# Design review: a minibinder against a Buchnera Mur ligase domain

The starting design is an 86-residue minibinder against a Mur ligase domain-containing protein from Buchnera aphidicola. Every structure and every effect described here is computed rather than measured.

Target sequence: MNTINIKTHNFFKKKSFNNIHFIGIGGSGMNGIALILLQLGYKISGSDILKTEITKKLIKLGAIVYFNHSKKNIKNIDLIVISSSISLNNEEIIEGKKKKFLYY

Starting design: MSEKKIYVVAVNPNNEVYFYDLKDGLPPPESDYIPVIRVTPPDKPFEEIVKEAKEYGMVFLRLFSSKKEAEEYAKKLEEYVKKLKQ

Backbone model:
């Protein structure tokens, strides 16, 4: 039997994730996902060290972009998105884990 | 607003696979999980995805614009993780 135990729909009605923070938001691929989520009405914030045309576009479309990596950037965040290249020692990840616990 | 539908396929450190519409949210947080979205070429092996999800204690997410493509990916990923449990 090739029954797929894929969890769908009903697992996610418990809580909506509306505030999404991207670490390295201007990076290739990351910015594309952020743009799509912005168009879908999510509240997007992100951090990146570099100011680029991509981060300017994200800000113009409504994202909040911080041009540093600081635990102070993590405010009312339901979810953190990172690429595989982001170190788990990044202080925004560490702070997000603490605040995720506090916002339940 | 355009009627773009974005589908998510995710796997957590417990090898549980999720397939759903992004507008329904993201996977519910388990106490220690931080979702990781990897925007990679389509040829990234499931072995690496599943290994990294477990190694980092994180939910690993991939987004799709095609429901059919997402569902096929989710089926294959679920089949892969079932083999690992055996």
């Amino acid at each position: 039997m090739n029954t797929i135990n894929i969890k769908t729909h009903n697992f996610f009605k418990k809580k909506s994730f509306n505030n999404i923070h991207f670490i390295g938001i201007g990076g290739s691929g990351m910015n594309g996902i952020a743009l799509i989520l912005l168009q879908l009405g999510y509240k997007i914030s992100g951090s990146d060290i570099l100011k680029t045309e991509i981060t300017k576009k994200l800000i113009k479309l409504g994202a909040i972009v911080y041009f540093n990596h600081s635990k102070k950037n993590i405010k009312n965040i339901d979810l953190i998105v990172i690429s595989s290249s982001i170190s788990l020692n990044n202080e925004e990840i560490i702070e997000g884990k603490k605040k995720k616990f506090l916002y339940y | 607003m355009s009627e773009k539908k974005i589908y998510v396929v995710a796997v957590n450190p417990n090898n549980e696979v999720y397939f759903y519409d992004l507008k329904d949210g993201l996977p519910p947080p388990e106490s220690d999980y931080i979702p990781v979205i990897r925007v990679t070429p389509p040829d990234k092996p499931f072995e690496e995805i599943v290994k990294e999800a477990k190694e980092y204690g994180m939910v690993f997410l991939r987004l799709f614009s095609s429901k059919k493509e997402a569902e096929e990916y989710a089926k294959k990923l679920e089949e892969y993780v079932k083999k690992l449990k055996q």

The binder's third strand lies against a target strand, with a backbone hydrogen bond between binder I37 and target I82. The preceding binder loop covers target F17, L79 and I80. The binder's second strand and second helix meet the target's N-terminal loop, while binder Y56 and M58 rest on target L88.

## Y to F at position 18

This substitution leaves predicted binding essentially unchanged. Binder Y18, on the second strand, lies against target K7 and F11, whereas phenylalanine keeps no stable contact. Those interactions appear dispensable, and the starting design is retained.

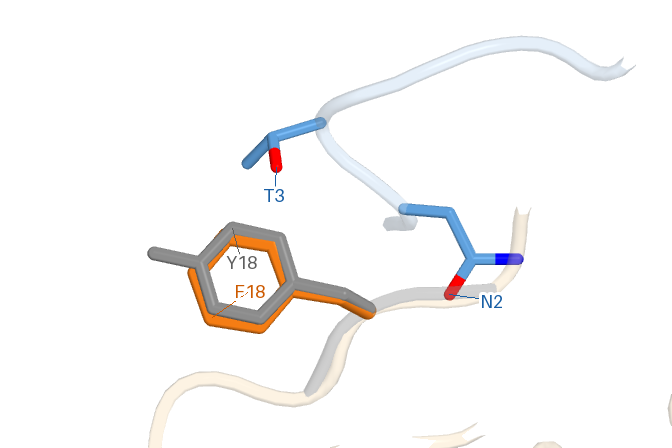
Y to F at position 18 near target N2 and T3, with the old side chain gray, the new one orange and target residues blue. Only one of the repeated predictions is pictured each time, with dashes for its possible hydrogen bonds; the text goes by what most predictions agree on, which may be fewer bonds.

## I to L at position 37 and M to W at position 58

Computed binding stays about level, so neither substitution is kept. In a shifted pose, leucine on the third strand retains the backbone bond to target I82, adds one to I80 and touches L79. The loop tryptophan reaches target I82 as well as L88. Extra contacts alone evidently need not improve the prediction.

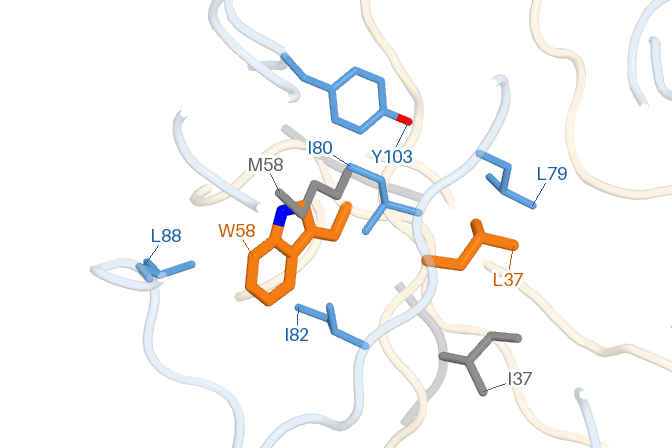
I to L at position 37 and M to W at position 58, with target L79, I80, I82 and L88.

## E to G at position 30, S to G at position 31 and M to F at position 58

The mutant is predicted to bind about as well as the start and is set aside. Binder loop positions 30 and 31 have no lasting target contact before or after. Phenylalanine spans target I82 and L88, as tryptophan did, and binder Y56 gains a backbone hydrogen bond with target K97, without net benefit.

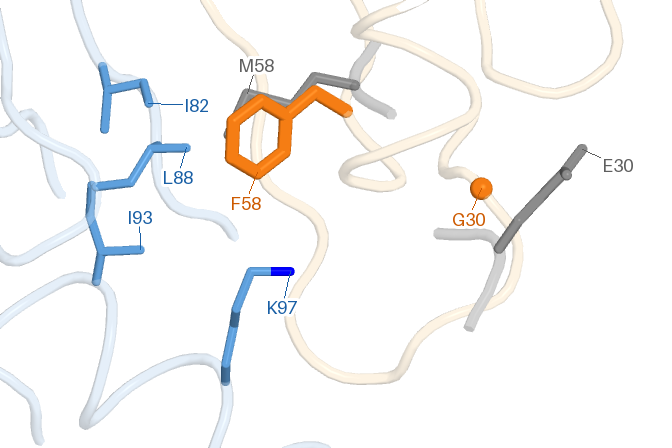
M to F at position 58 and E to G at position 30, with target I82, L88, I93 and K97.

## G to Y at position 25, I to M at position 34 and V to I at position 36

Predicted binding is about the same, and the start remains the best design so far. The pose moves, bringing the tyrosine onto target F12 and binder L26 onto target I20. Methionine keeps target K97 but loses I80, while isoleucine at binder position 36 adds both to its contact with target I82. Gains and losses may cancel.

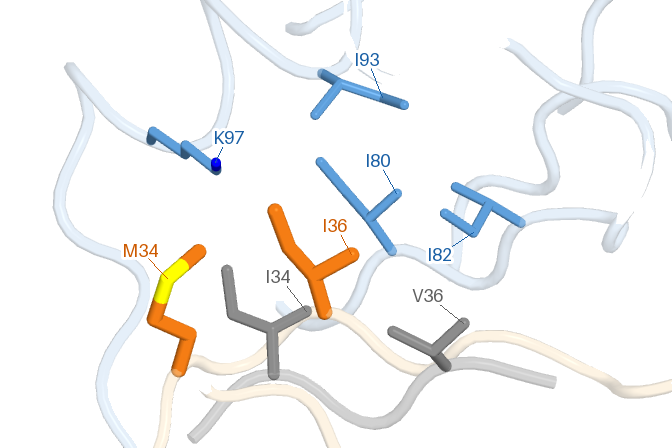
I to M at position 34 and V to I at position 36, with target I80, I82, I93 and K97.

## Y to K at position 33, E to D at position 79 and K to L at position 82

Computed binding holds steady, and none of these substitutions is carried forward. Binder Y33 has a backbone hydrogen bond with target K100, whereas lysine only grazes K97 and K100. Binder I34 gains target I77. Positions 79 and 82, on the binder's second helix, make little or no contact in either form.

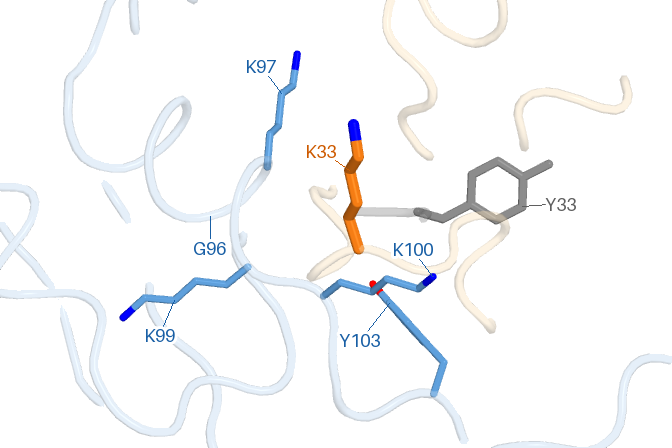
Y to K at position 33, with target K97, K99, K100 and Y103.

## I to P at position 34 and V to F at position 36

This pair is predicted to boost binding greatly, making the mutant the best design so far. Valine on the third strand touched only target I82. Phenylalanine reaches I80 and I82 on the target's strand and I93, G96 and K97 on its helix, plausibly filling a largely nonpolar space between them.

Proline gives up isoleucine's packing against target I80 and K97. As the pose shifts, binder P35 meets target D78 and binder R38 meets target L88. The ring is the likelier source of the gain, but this mutant does not isolate it.

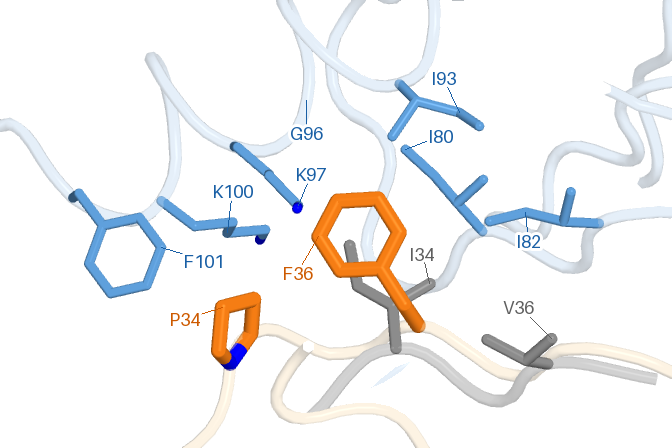
V to F at position 36 and I to P at position 34, with target I80, I82, I93, G96, K97 and K100.

## V to Q at position 17 and F to L at position 36

Predicted binding is sharply reduced, and both substitutions are dropped. Binder V17 had a backbone bond with target K7, and binder F36 bridged the target's strand and helix. The mutant cannot be placed reliably, so its contacts are unknown. Leucine may fill the ring's space poorly, though the glutamine could also be responsible.

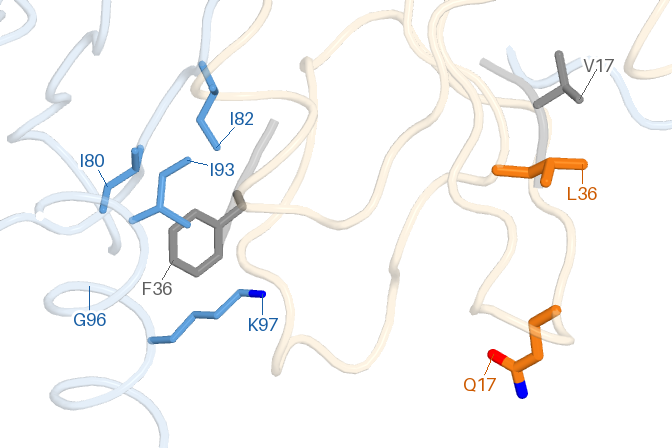
F to L at position 36 and V to Q at position 17, with target I80, I82, I93, G96 and K97.

## Y to R at position 20

Computed binding goes up, and arginine joins the best design so far. The second-strand tyrosine lay against target H9, whereas arginine has no consistent partner. Elsewhere, binder I6 gains target G32. The effect belongs to this substitution, but the contacts do not clearly explain it.

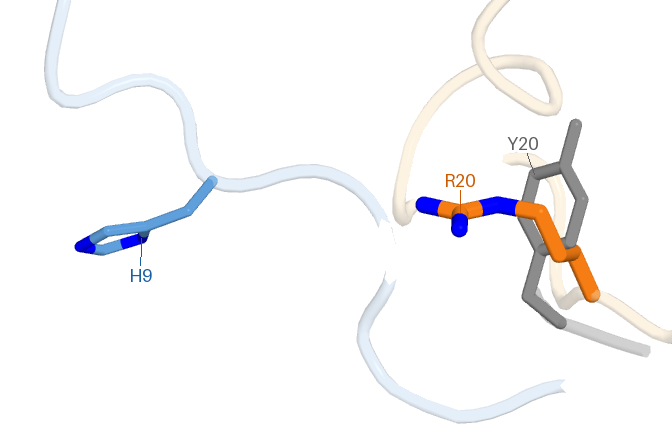
Y to R at position 20, with target H9.

## L to V at position 26 and F to Y at position 36

By the model, this mutant is far less likely to bind, and it is discarded. Binder L26 had touched target L37, and binder F36 had occupied its nonpolar site, but no dependable pose now emerges. Burying tyrosine's hydroxyl could be costly, and valine could fall short of leucine's reach. The two effects cannot be separated.

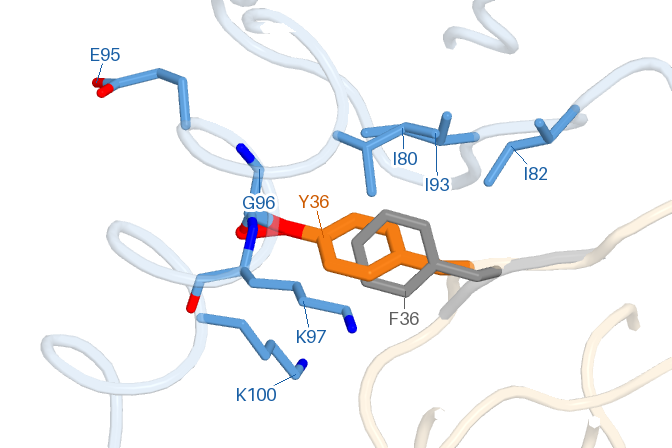
F to Y at position 36, with target I80, I82, I93, G96 and K97.

## E to D at position 16, L to I at position 26 and R to E at position 38

Computed binding goes down steeply, so the best design so far stands. Binder E16 had no stable contact, and binder L26 touched target L37. Binder R38 hydrogen-bonded to the backbone of target S84 and I86, a donor role that glutamate's side chain cannot fill. That is one plausible cause, though the mutant's pose is too uncertain to check.

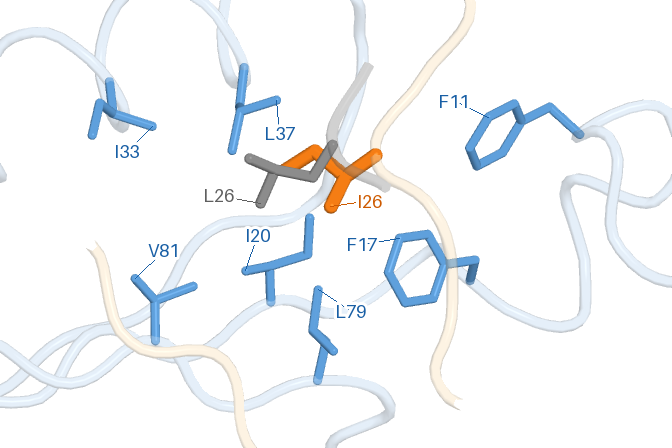
L to I at position 26, with target F17, I20, L37, L79 and V81.

## P to I at position 41 and K to M at position 82

The mutant is predicted to bind far worse and is not kept. Binder P41 only brushes target S84, isoleucine brushes G29 and S84, and binder position 82 stays out of contact. The pose shifts: binder I6 and P28 lose target G32 and F17, respectively, while binder F19 and L26 gain target I6 and F12. Direct contacts explain little, but proline may shape the loop after the third strand.

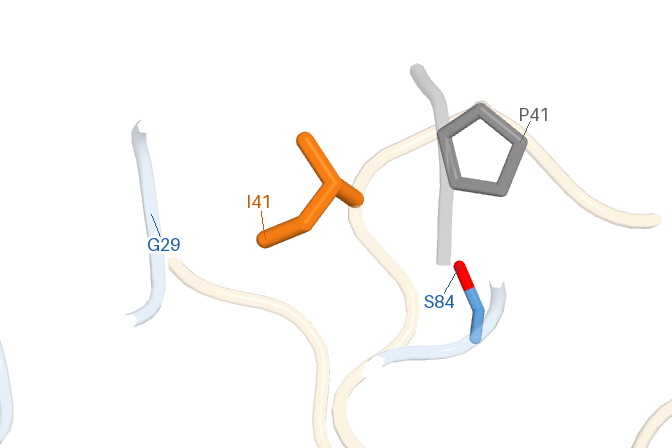
P to I at position 41, with target G29 and S84.

## P to V at position 28, P to E at position 29 and P to I at position 34

Predicted binding is improved, and all three substitutions enter the best design so far. Valine keeps target F17 and adds L79, while glutamate lets go of F17. Binder P34 had no steady partner, but the restored isoleucine nestles against target I77, L79, I80 and K99 and forms a backbone bond with K99.

In the shifted pose, binder D32 pairs with the backbone of target F101, although binder L26 loses target L37. Replacing proline frees the backbone and restores an amide hydrogen, which may help this loop fit. The credit belongs to the set.

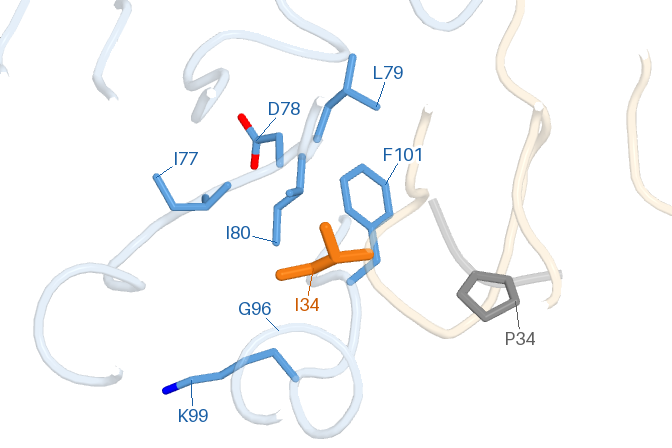
P to I at position 34, with target I77, L79, I80, K99 and F101.

## F to I at position 19, E to P at position 29 and Y to F at position 33

Together these substitutions are predicted to diminish binding, and they are dropped. Isoleucine gains target I4, proline skims target F17, and phenylalanine keeps target K100 but loses K98. The loop's backbone bonds to target K99 and F101 disappear, which may account for the decline without showing which substitution causes it.

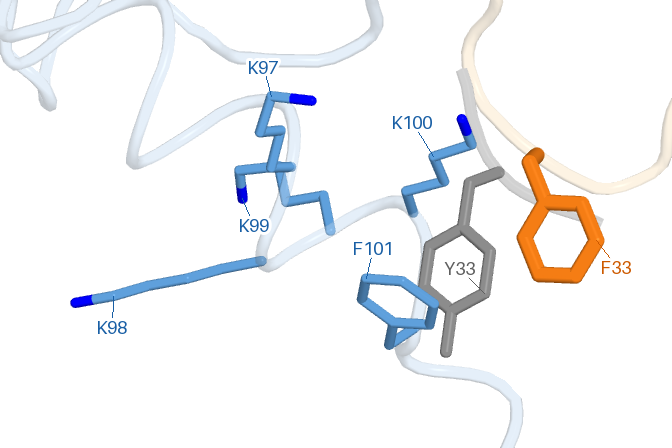
Y to F at position 33, with target K98, K99, K100 and F101.

## V to E at position 17

Glutamate here makes the design far less likely to bind, by the model, so valine stays. Binder V17 only grazes target N5, and the mutant has no trustworthy pose. Such a small contact does not explain the loss. A charge may instead disturb the binder's own packing around its second strand, consistent with the earlier mutant carrying polar glutamine here.

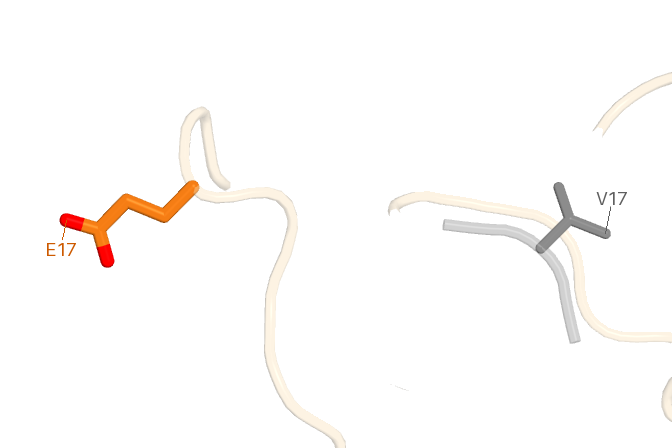
V to E at position 17, with no target residue close enough to be drawn.

## F to G at position 36

Computed binding goes down sharply, and phenylalanine is retained. Its ring contacts target I80, I82, I93, G96 and K97, whereas glycine scarcely reaches I80. The preceding binder loop gains some packing but loses its backbone bonds to target K99 and F101. This single substitution supports binder F36 as an anchor that may also steady the loop.

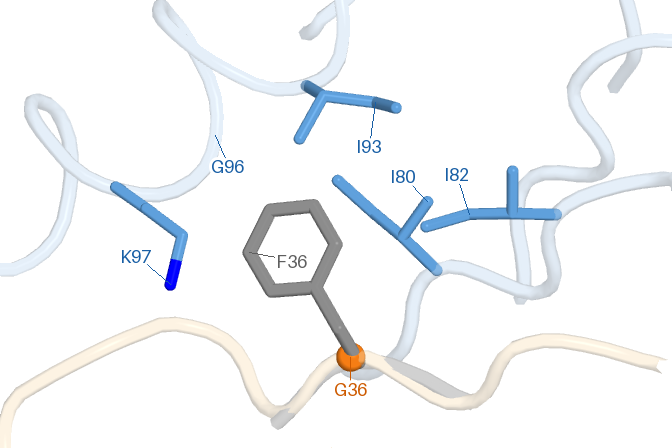
F to G at position 36, with target I80, I82, I93, G96 and K97.

## V to L at position 39

Predicted binding is effectively unchanged, and valine remains. On the third strand, binder V39 touches target M30 and forms backbone bonds with I82 and S84. The longer leucine adds target G29 and I33 but loses the S84 bond, apparently an even trade.

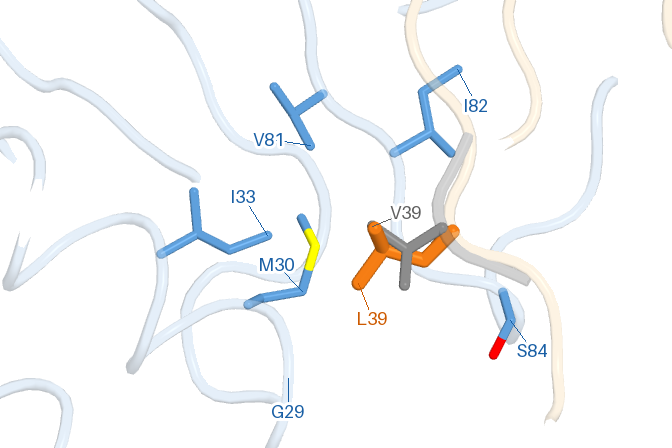
V to L at position 39, with target G29, M30, I33, I82 and S84.

## L to M at position 26

With methionine, the design is predicted to bind worse, so leucine is kept. Binder L26 rests on target L79, and methionine reaches both L79 and L37. The contacts do not explain the decline, though ordering a more flexible side chain may carry a cost.

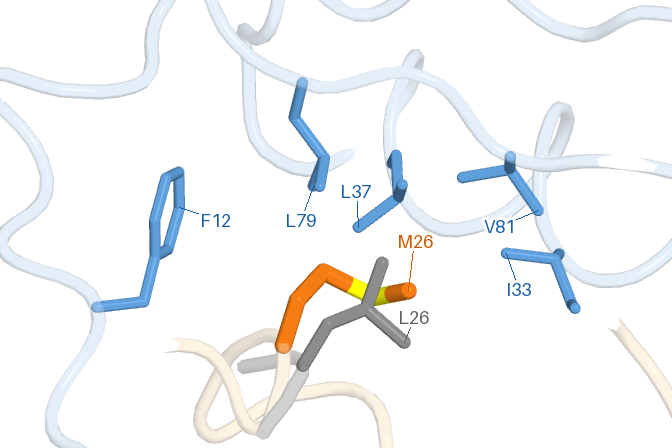
L to M at position 26, with target F12, I33, L37, L79 and V81.

## M to W at position 1, I to N at position 34 and K to I at position 75

Predicted binding is greatly reduced, and the mutant is set aside. Tryptophan gains target L35, and the new helix isoleucine gains target M1. Asparagine, however, loses the packing against target I77, L79 and I80, and the loop's backbone bonds to target K99 and F101 vanish. Binder F36 also loses target I93. A polar residue facing this nonpolar patch is the likeliest cause, although it is not tested alone.

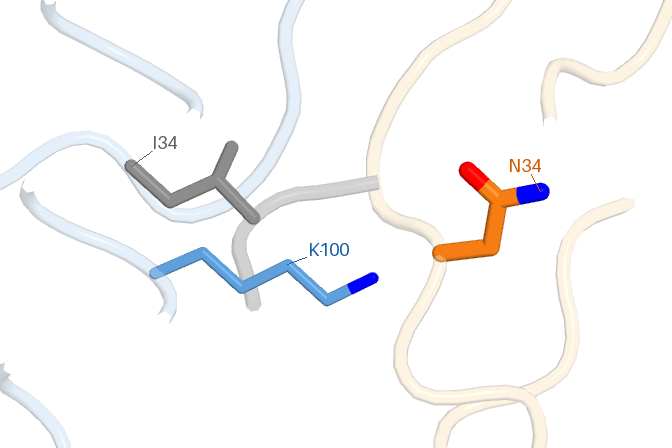
I to N at position 34, with target K100.

## The final design

The overall best is the mutant that introduced V28 and E29 and restored I34 in the binder: MSEKKIYVVAVNPNNEVYFRDLKDGLPVEESDYIPFIRVTPPDKPFEEIVKEAKEYGMVFLRLFSSKKEAEEYAKKLEEYVKKLKQ

It differs from the start by Y to R at position 20, P to V at position 28, P to E at position 29 and V to F at position 36. It is predicted to bind far better, with a confidently modelled interface.

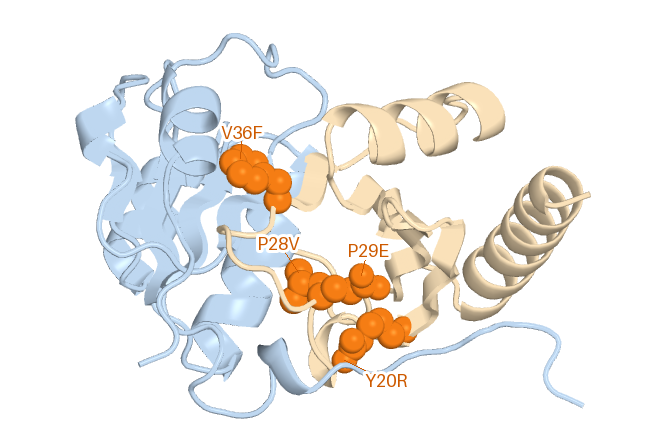
The whole final complex, with the target pale blue, the binder pale orange and side chains that differ from the start as orange spheres.

## What this target wants from a binder

The predictions favor backbone pairing supported by nonpolar packing. Binder P35, I37 and V39 pair along target I80, I82 and S84, while binder D32 and I34 pair with target F101 and K99. The clearest side-chain preference is phenylalanine at binder position 36, between the target's strand and helix.

Around it, the favored binder has isoleucine at 34, leucine at 26 and valine at 28 covering the patch around target L79. Its arginine at 38 donates hydrogen bonds to the backbone of target S84 and I86. Valine at binder position 17 and arginine at 20 are preferred despite little direct contact, while larger side chains at 39 and 58 show no predicted advantage.

In the binder, the predictions argue directly against glycine at 36, glutamate at 17 and methionine at 26. On the weaker evidence of combined substitutions, they also discourage leucine or tyrosine at 36, asparagine at 34, glutamate at 38 and replacing the proline at 41.